Biochemist: The target is FabZ, the 3-hydroxyacyl-[acyl-carrier-protein] dehydratase: MELNNIEIQKIIPHRYPFLLVDKMVEVELGKRGVGIKNVTANEPFFQGHFPGNPIMPGVLMTEALAQVAALICMGLEENKGKLGVFTGIDKCKFRRQVVPGDVLRLEIEMTALRRGIGKAEGKAYVGEELACSASLTFALINPNTDK

The starting minibinder is: SSESEEELIKYLPIATAVLIHVFELPDGSILMKVLVFKEKDGELSMLPAELFFFKNREEQEKLLKKIKEAFKKRIGNDPDPFLFVSYIYIEENQ

Predicted structure:
């Protein structure tokens, strides 16, 4: 299953400038998926990071991976209307810088998903080069019951 | 809680990066998620995520201002600190 950016916006509430996933090229709901982020010269996070030397913040690679994980889980009917909350990260390492002109391939494999708690392994590639690897934890919450 | 806020403020001076998601709910209440990261030797770690509930934007902005001020007073030696705030509006039919 594939998702264009408009279909992504129907699944998660993230919008410009924080919606990082441009499209999904593979989705197996609740199991795994592959997303794409084109890193361009016009990204708002390059303002100040760094003048004359645009480098994508590593933390935003982890956010992009978390958005892919949310798409894999929030596409399940039982999760419609919930809000994904990135709650933890482990073994997160950055292997190379990511710059304008790079295309990130964001690979997620779910390792646990049960009653609103998810765990996933994430890897971000530029071509064949690993840029980021991490273990992610997140919660699916109902925003109307958090009062 | 006030204890969660105090602990968060203590860690911000040594943080590498902070991601903040501000969710405005249909009834006008605000949920603010604060993710604090520290990088050491090429490995990123994260404190347990903090969730703060507010009745309105005015109260939420007071805490956000404190977070930004505490992060500006960093005493760590990280070469590339980063703070980013996003605003997300939750519609009733999402």
């Amino acid at each position: 299953m594939e998702l264009n950016n408009i279909e992504i916006q129907k699944i998660i509430p993230h919008r410009y400038p924080f919606l990082l996933v441009d499209k999904m090229v593979e989705v197996e709901l609740g199991k795994r998926g592959v997303g794409i982020k084109n890193v361009t010269a016009n990204e708002p996070f390059f303002q100040g990071h760094f003048p004359g030397n645009p480098i994508m913040p590593g933390v935003l690679m982890t956010e992009a991976l978390a958005q892919v994980a949310a798409l894999i889980c929030m596409g399940l009917e039982e999760n419609k209307g919930k809000l994904g909350v990135f709650t933890g990260i482990d073994k997160c390492k950055f292997r190379r810088q990511v710059v304008p002109g790079d295309v990130l391939r964001l690979e997620i494999e779910m390792t646990a998903l049960r009653r609103g708690i998810g765990k996933a392994e994430g890897k971000a590639y530029v071509g064949e080069e690993l840029a980021c690897s991490a273990s992610l934890t997140f919660a699916l919450i109902n925003p109307n019951t958090d009062k | 809680s006030s204890e969660s806020e105090e602990e968060l403020i203590k860690y911000l001076p040594i943080a590498t990066a902070v991601l903040i998601h501000v969710f405005e709910l249909p009834d006008g209440s605000i949920l603010m998620k604060v993710l604090v990261f520290k990088e050491k030797d090429g490995e990123l770690s994260m404190l347990p995520a903090e969730l703060f509930f507010f009745k309105n934007r005015e109260e939420q902005e007071k805490l956000l201002k404190k977070i930004k001020e505490a992060f500006k007073k960093r005493i760590g030696n990280d070469p590339d600190p980063f703070l980013f705030v996003s605003y997300i509006y939750i519609e009733e039919n999402q």

Structural biologist: Every structure and outcome here is a computed prediction, untested by experiment.

Biochemist: True or false: with F23L, K33R, L35V and F82M, the binder no longer binds as well as our starting template.

Structural biologist: True, predicted binding is far poorer. In the template, strand residues F23, K33 and L35 meet the target's L83, V85 and F86, while loop residue F82 nestles among its F45, H49, P57, V59 and L60. The variant cannot be placed reliably, so the cause is unresolved.

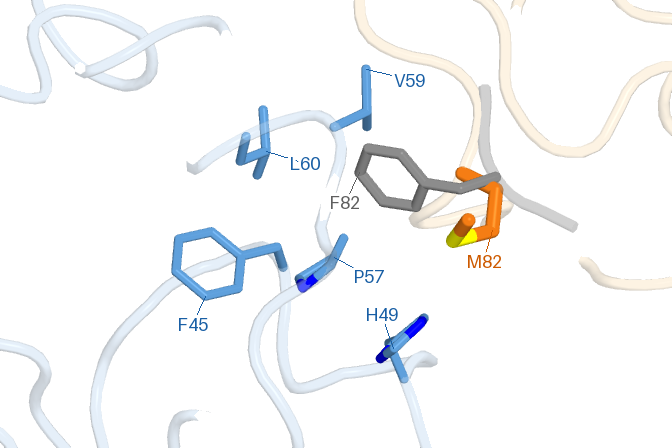
F82M beside target F45, H49, P57, V59 and L60, with the old side chain gray, the new one orange and target residues blue. Dashes in these pictures mark polar contacts in a single prediction; the text follows the consensus of the predictions, so the two can differ.

Biochemist: Are F37W and L44I neutral together?

Structural biologist: No, they are predicted to be very detrimental. The binder's F37 rests against target V59, and L44 pairs its backbone with target C92 while touching F94. A larger ring or a beta-branched side chain might fit badly, but no dependable complex emerges to show it.

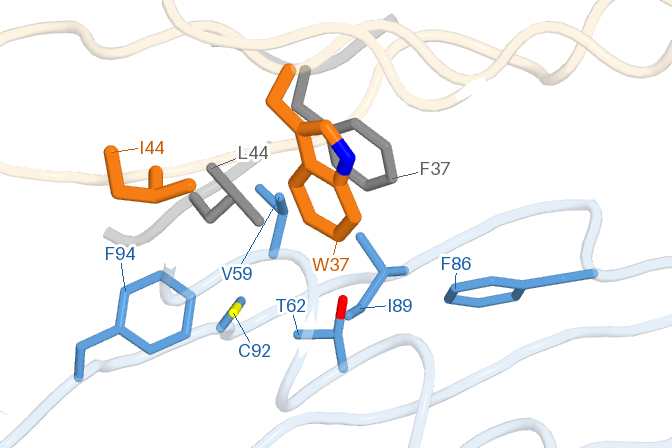
F37W and L44I with target V59, F86, C92 and F94.

Biochemist: Suppose L35Y, E43Q, L44N and I88N were present. Would this be a poorer binder?

Structural biologist: Yes, in the model. Y35 and N88 gain hydrogen bonds to the backbones of target F86 and R15, and Q43 removes a negative charge near target D90. But Q43 leaves target K93, N88 leaves P13, and N44 loses the backbone bond to C92. Those losses may outweigh the gains.

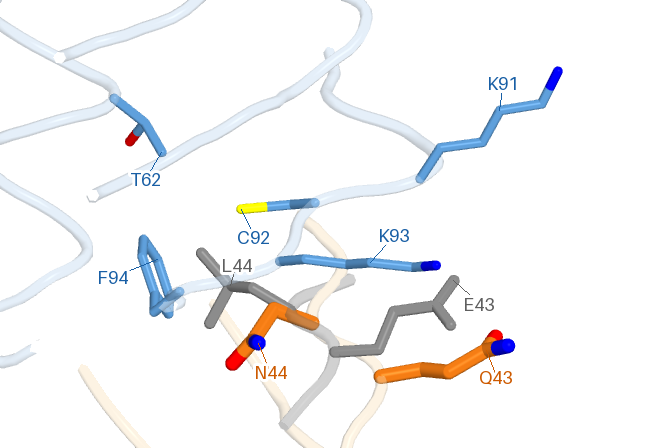
L44N and E43Q near target C92, K93 and F94.

Biochemist: Do A17T, H21W, E43Q and F53Y help or hurt?

Structural biologist: They hurt badly, by prediction. In the template, A17 touches target V59 and E43 touches K93, while H21 and F53 only graze E63 and D146. The variant's placement is too uncertain to identify a culprit.

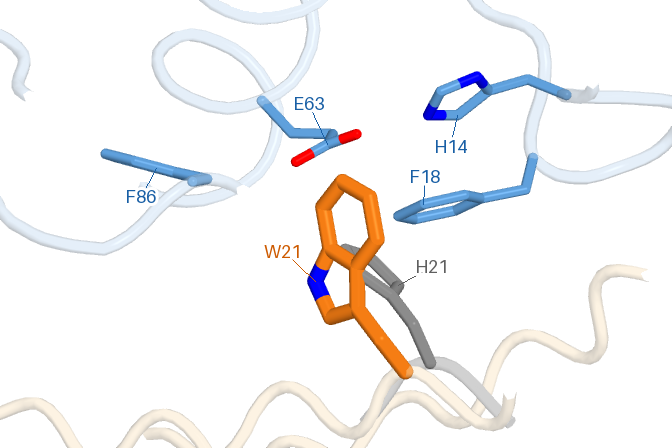
H21W among target H14, F18, E63 and F86.

Biochemist: How would binding shift with M46F and F84H?

Structural biologist: It would likely weaken sharply. The binder's flexible M46 lies along target T87, G88 and I89, and its F84 meets F18. A rigid ring at 46 or a polar one at 84 could be unsuitable, though there is no trustworthy arrangement to inspect.

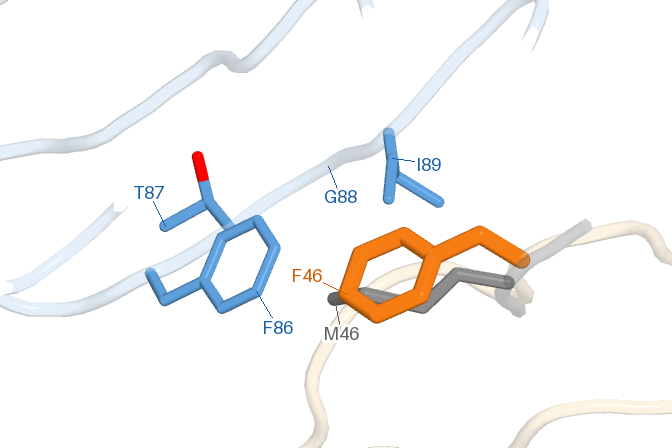
M46F laid onto the template's pose, with target F86, T87, G88 and I89.

Biochemist: True or false: A17Y with F53R binds less well than the template.

Structural biologist: False, it is predicted to bind far better and becomes the template. On the first strand, Y17 keeps alanine's contact with target V59, reaches P57 and hydrogen-bonds to H49. On the third, R53 turns a glancing contact into hydrogen bonds with the backbone of target P143 and D146. Both longer side chains reach polar partners, so either or both could be responsible.

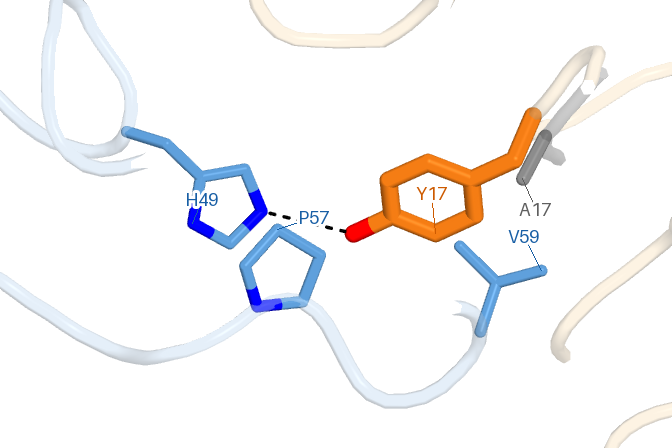
A17Y with target H49, P57 and V59.

Biochemist: Is F82Y with F84M a neutral change?

Structural biologist: No, predicted binding drops. Y82 keeps target H49 but loses F50. F84, on the fourth strand, now covers target F18, P57, V59 and L60, whereas M84 retains only F18 and L60. Thinner coverage of this hydrophobic patch may be the cost.

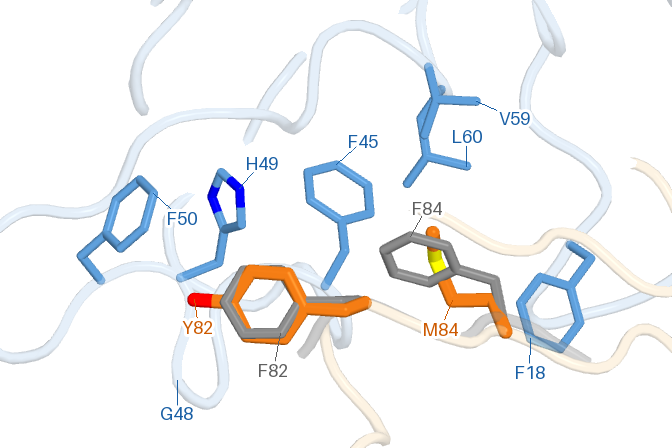
F84M and F82Y with target F18, H49, F50, V59 and L60.

Biochemist: Suppose we had F84M with Y87N. Would binding suffer?

Structural biologist: Yes, the modelled loss is large. M84 picks up target P17 but misses P57 and V59, and the binder's Y17 and H21 lose their hydrogen bonds to target H49 and E63. Neither residue at 87 touches the target consistently, so any effect there is presumably indirect.

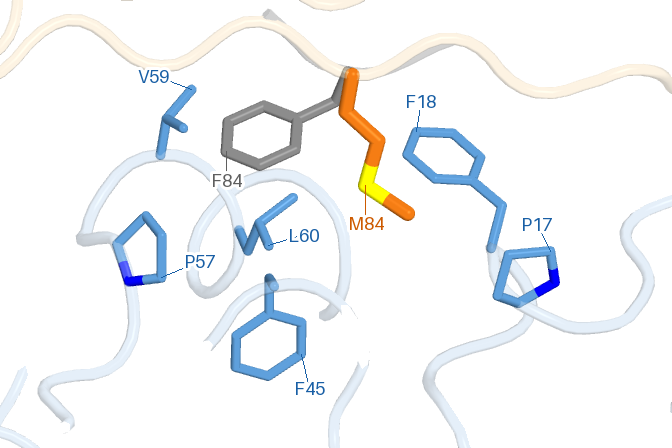
F84M with target P17, F18, P57, V59 and L60.

Biochemist: Do K33N, F82Y, L83V and S86A help or hurt?

Structural biologist: They help in the prediction, giving a new template. K33 only brushes the target, but the shorter N33 sits against its V85 and hydrogen-bonds to the F86 backbone, a good use of an amide beside a strand. A86 keeps target F18, Y82 makes only faint contact, and V83 stays out of the interface. N33 is a plausible contributor, but is not isolated.

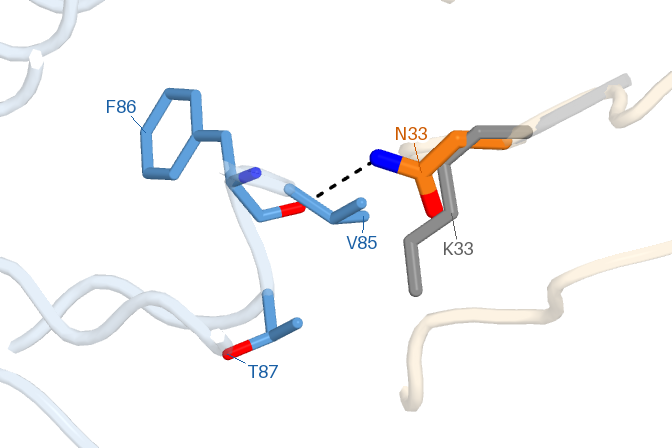
K33N beside target V85, F86 and T87.

Biochemist: How would binding respond to F23Y and E91P?

Structural biologist: It would probably not shift, so the template stays. Either ring at 23 rests on target L83, with no new partner for the hydroxyl. Loop position 91 has no lasting contact either way.

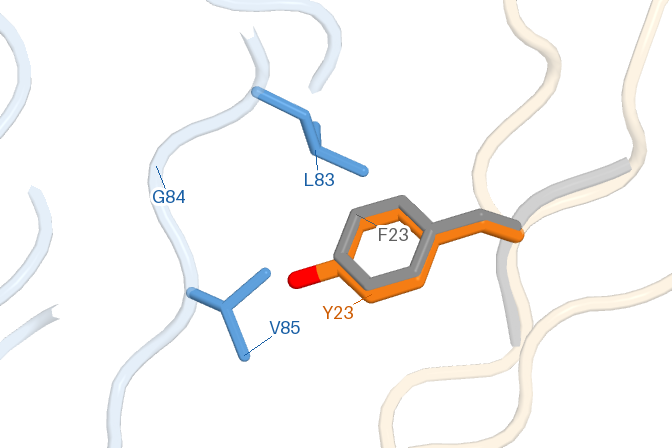
F23Y beside target L83, G84 and V85.

Biochemist: True or false: V18A, L35R and Y87N leave a weaker binder.

Structural biologist: False, predicted binding is about equal, and we keep the template. R35 still touches target F86 and adds a salt bridge to E63. However, the binder's H21 stops nestling against those residues and N33 loses its hydrogen bond, perhaps cancelling the gain. Positions 18 and 87 stay clear of the target.

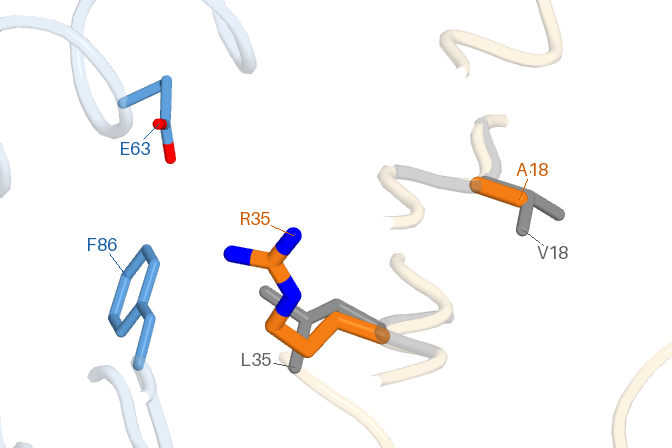
L35R and V18A with target E63 and F86.

Biochemist: Are L44F, R53A, I88F and I90M neutral as a set?

Structural biologist: No, they are computed to be strongly detrimental. Alanine cannot supply R53's hydrogen bonds, and F44 keeps its backbone pairing but loses target V59. F88 holds target P13 and H14, and M90 adds L83 to P13, so I suspect positions 53 and 44 more.

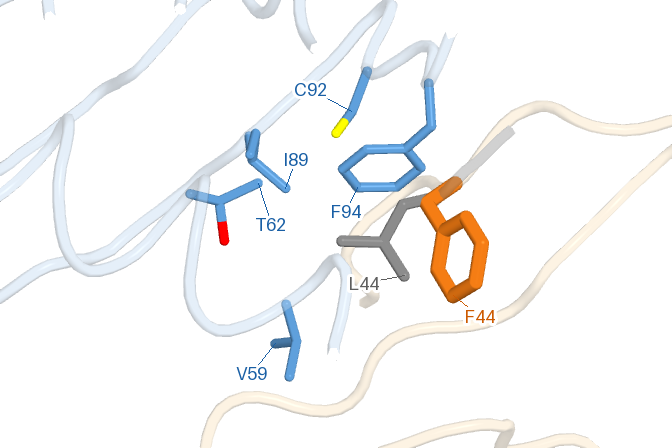
L44F among target V59, I89, C92 and F94.

Biochemist: Suppose L35F, M46K and R53E were present. A poorer binder?

Structural biologist: Yes, much poorer in the model. F35 adds target T87 to its F86 contact, but K46 loses T87 and brings a charge beside hydrophobic I89. E53 falls away from the target, and glutamate cannot donate hydrogen bonds to backbone carbonyls as arginine can.

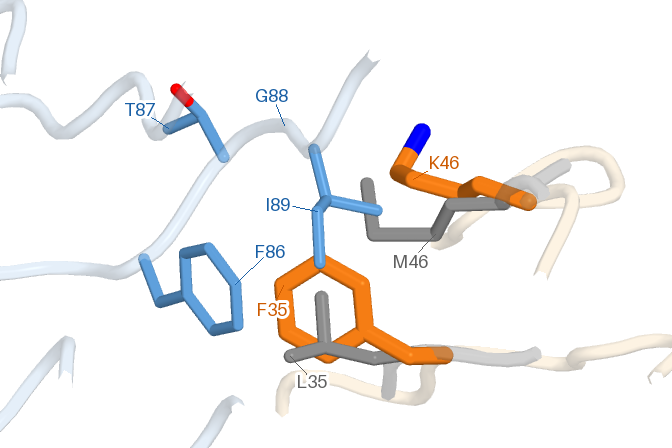
M46K and L35F along target F86, T87, G88 and I89.

Biochemist: Do F23M, Y82Q and F84M help or hurt?

Structural biologist: They are expected to hurt. M23 keeps target L83, and Q82 gains a hydrogen bond to the G48 backbone. But M84 loses target P57, and the binder's H21 and F37 also shed contacts, so looser packing may be responsible.

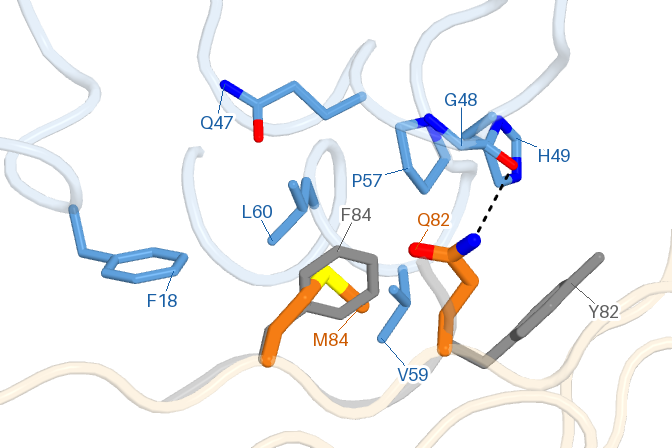
F84M and Y82Q with target G48, H49, P57, V59 and L60.

Biochemist: How would R53E with V85M shift binding?

Structural biologist: It would likely weaken. M85 merely skims target F18. E53 again gives up arginine's contacts with target P143, D146 and K147, and the binder's L31 slips off P143. Every variant replacing R53 fares worse, which suggests it anchors the target's tail.

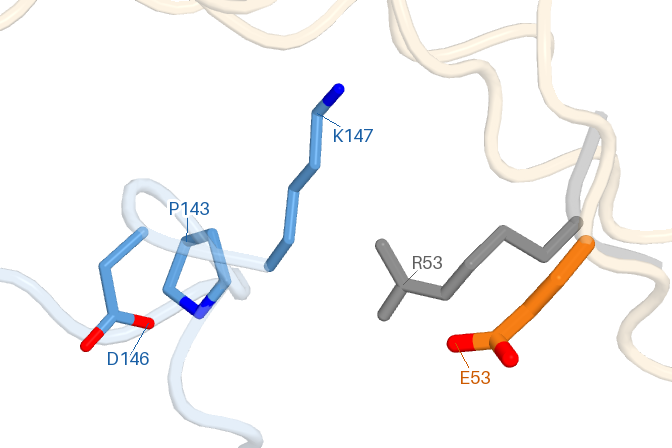
R53E with target P143, D146 and K147.

Biochemist: True or false: with P48A, F52M and F84M, the binder falls behind the template.

Structural biologist: False, predicted binding improves, and this becomes the template. M84 keeps target P57, V59 and L60 and adds F18, while R53 trades its bond with target D146 for one with T145. A48 and M52 make no stable contact, but might adjust the binder's sheet. The earlier F84M variants all lacked the P57 contact, so methionine's value seems to depend on its surroundings.

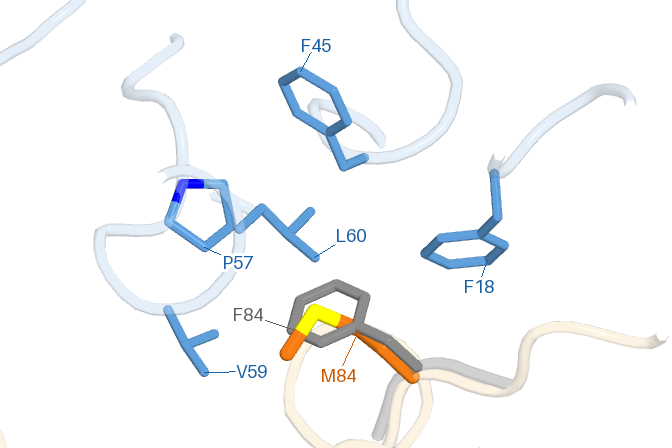
F84M with target F18, P57, V59 and L60.

Biochemist: Is E39M with G42F neutral?

Structural biologist: No, the predicted penalty is severe. The binder's E39 leans on target F94, and G42, in a loop, forms a backbone hydrogen bond with it. Phenylalanine may not tolerate glycine's backbone shape, but the variant has no credible placement to confirm that.

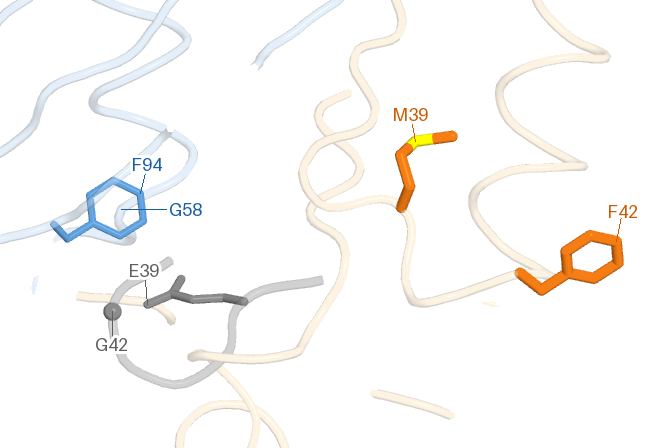
G42F and E39M laid onto the template's pose, with target G58 and F94.

Biochemist: Which design is best overall?

Structural biologist: The one carrying A17Y, K33N, P48A, F52M, F53R, F82Y, L83V, F84M and S86A. Its interface is modelled with confidence, and it is predicted to bind far better than the start.

Its sequence is: SSESEEELIKYLPIATYVLIHVFELPDGSILMNVLVFKEKDGELSMLAAELMRFKNREEQEKLLKKIKEAFKKRIGNDPDPYVMVAYIYIEENQ

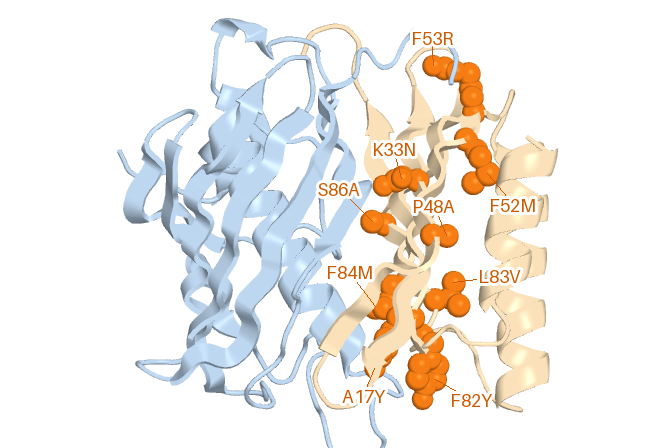
The whole final complex, with the target pale blue, the binder pale orange and side chains differing from the start as orange spheres.

Biochemist: What does this target want from a binder?

Structural biologist: The predictions favor a sheet that combines hydrophobic coverage with well-placed hydrogen bonds. For coverage, they favor F37 against target V59, L44 against V59 and F94, and flexible M46 along F86 to I89. Position 84 should span the target's F18, P57, V59 and L60, as methionine does in the right setting. An aromatic ring at 23 suits target L83, and isoleucines at 88 and 90 suit P13.

For hydrogen bonds, they favor Y17 reaching target H49, H21 reaching E63, N33 meeting the F86 backbone and R53 holding the tail around P143. The backbones of G42 and L44 should stay paired with target F94 and C92.

They disfavor alanine or glutamate at 53, bulk at 42, replacing L44, and a ring or charge at 46. An added hydrogen bond or salt bridge is also no guarantee when other contacts are lost. Because these substitutions all come in groups, each single-position preference remains an inference.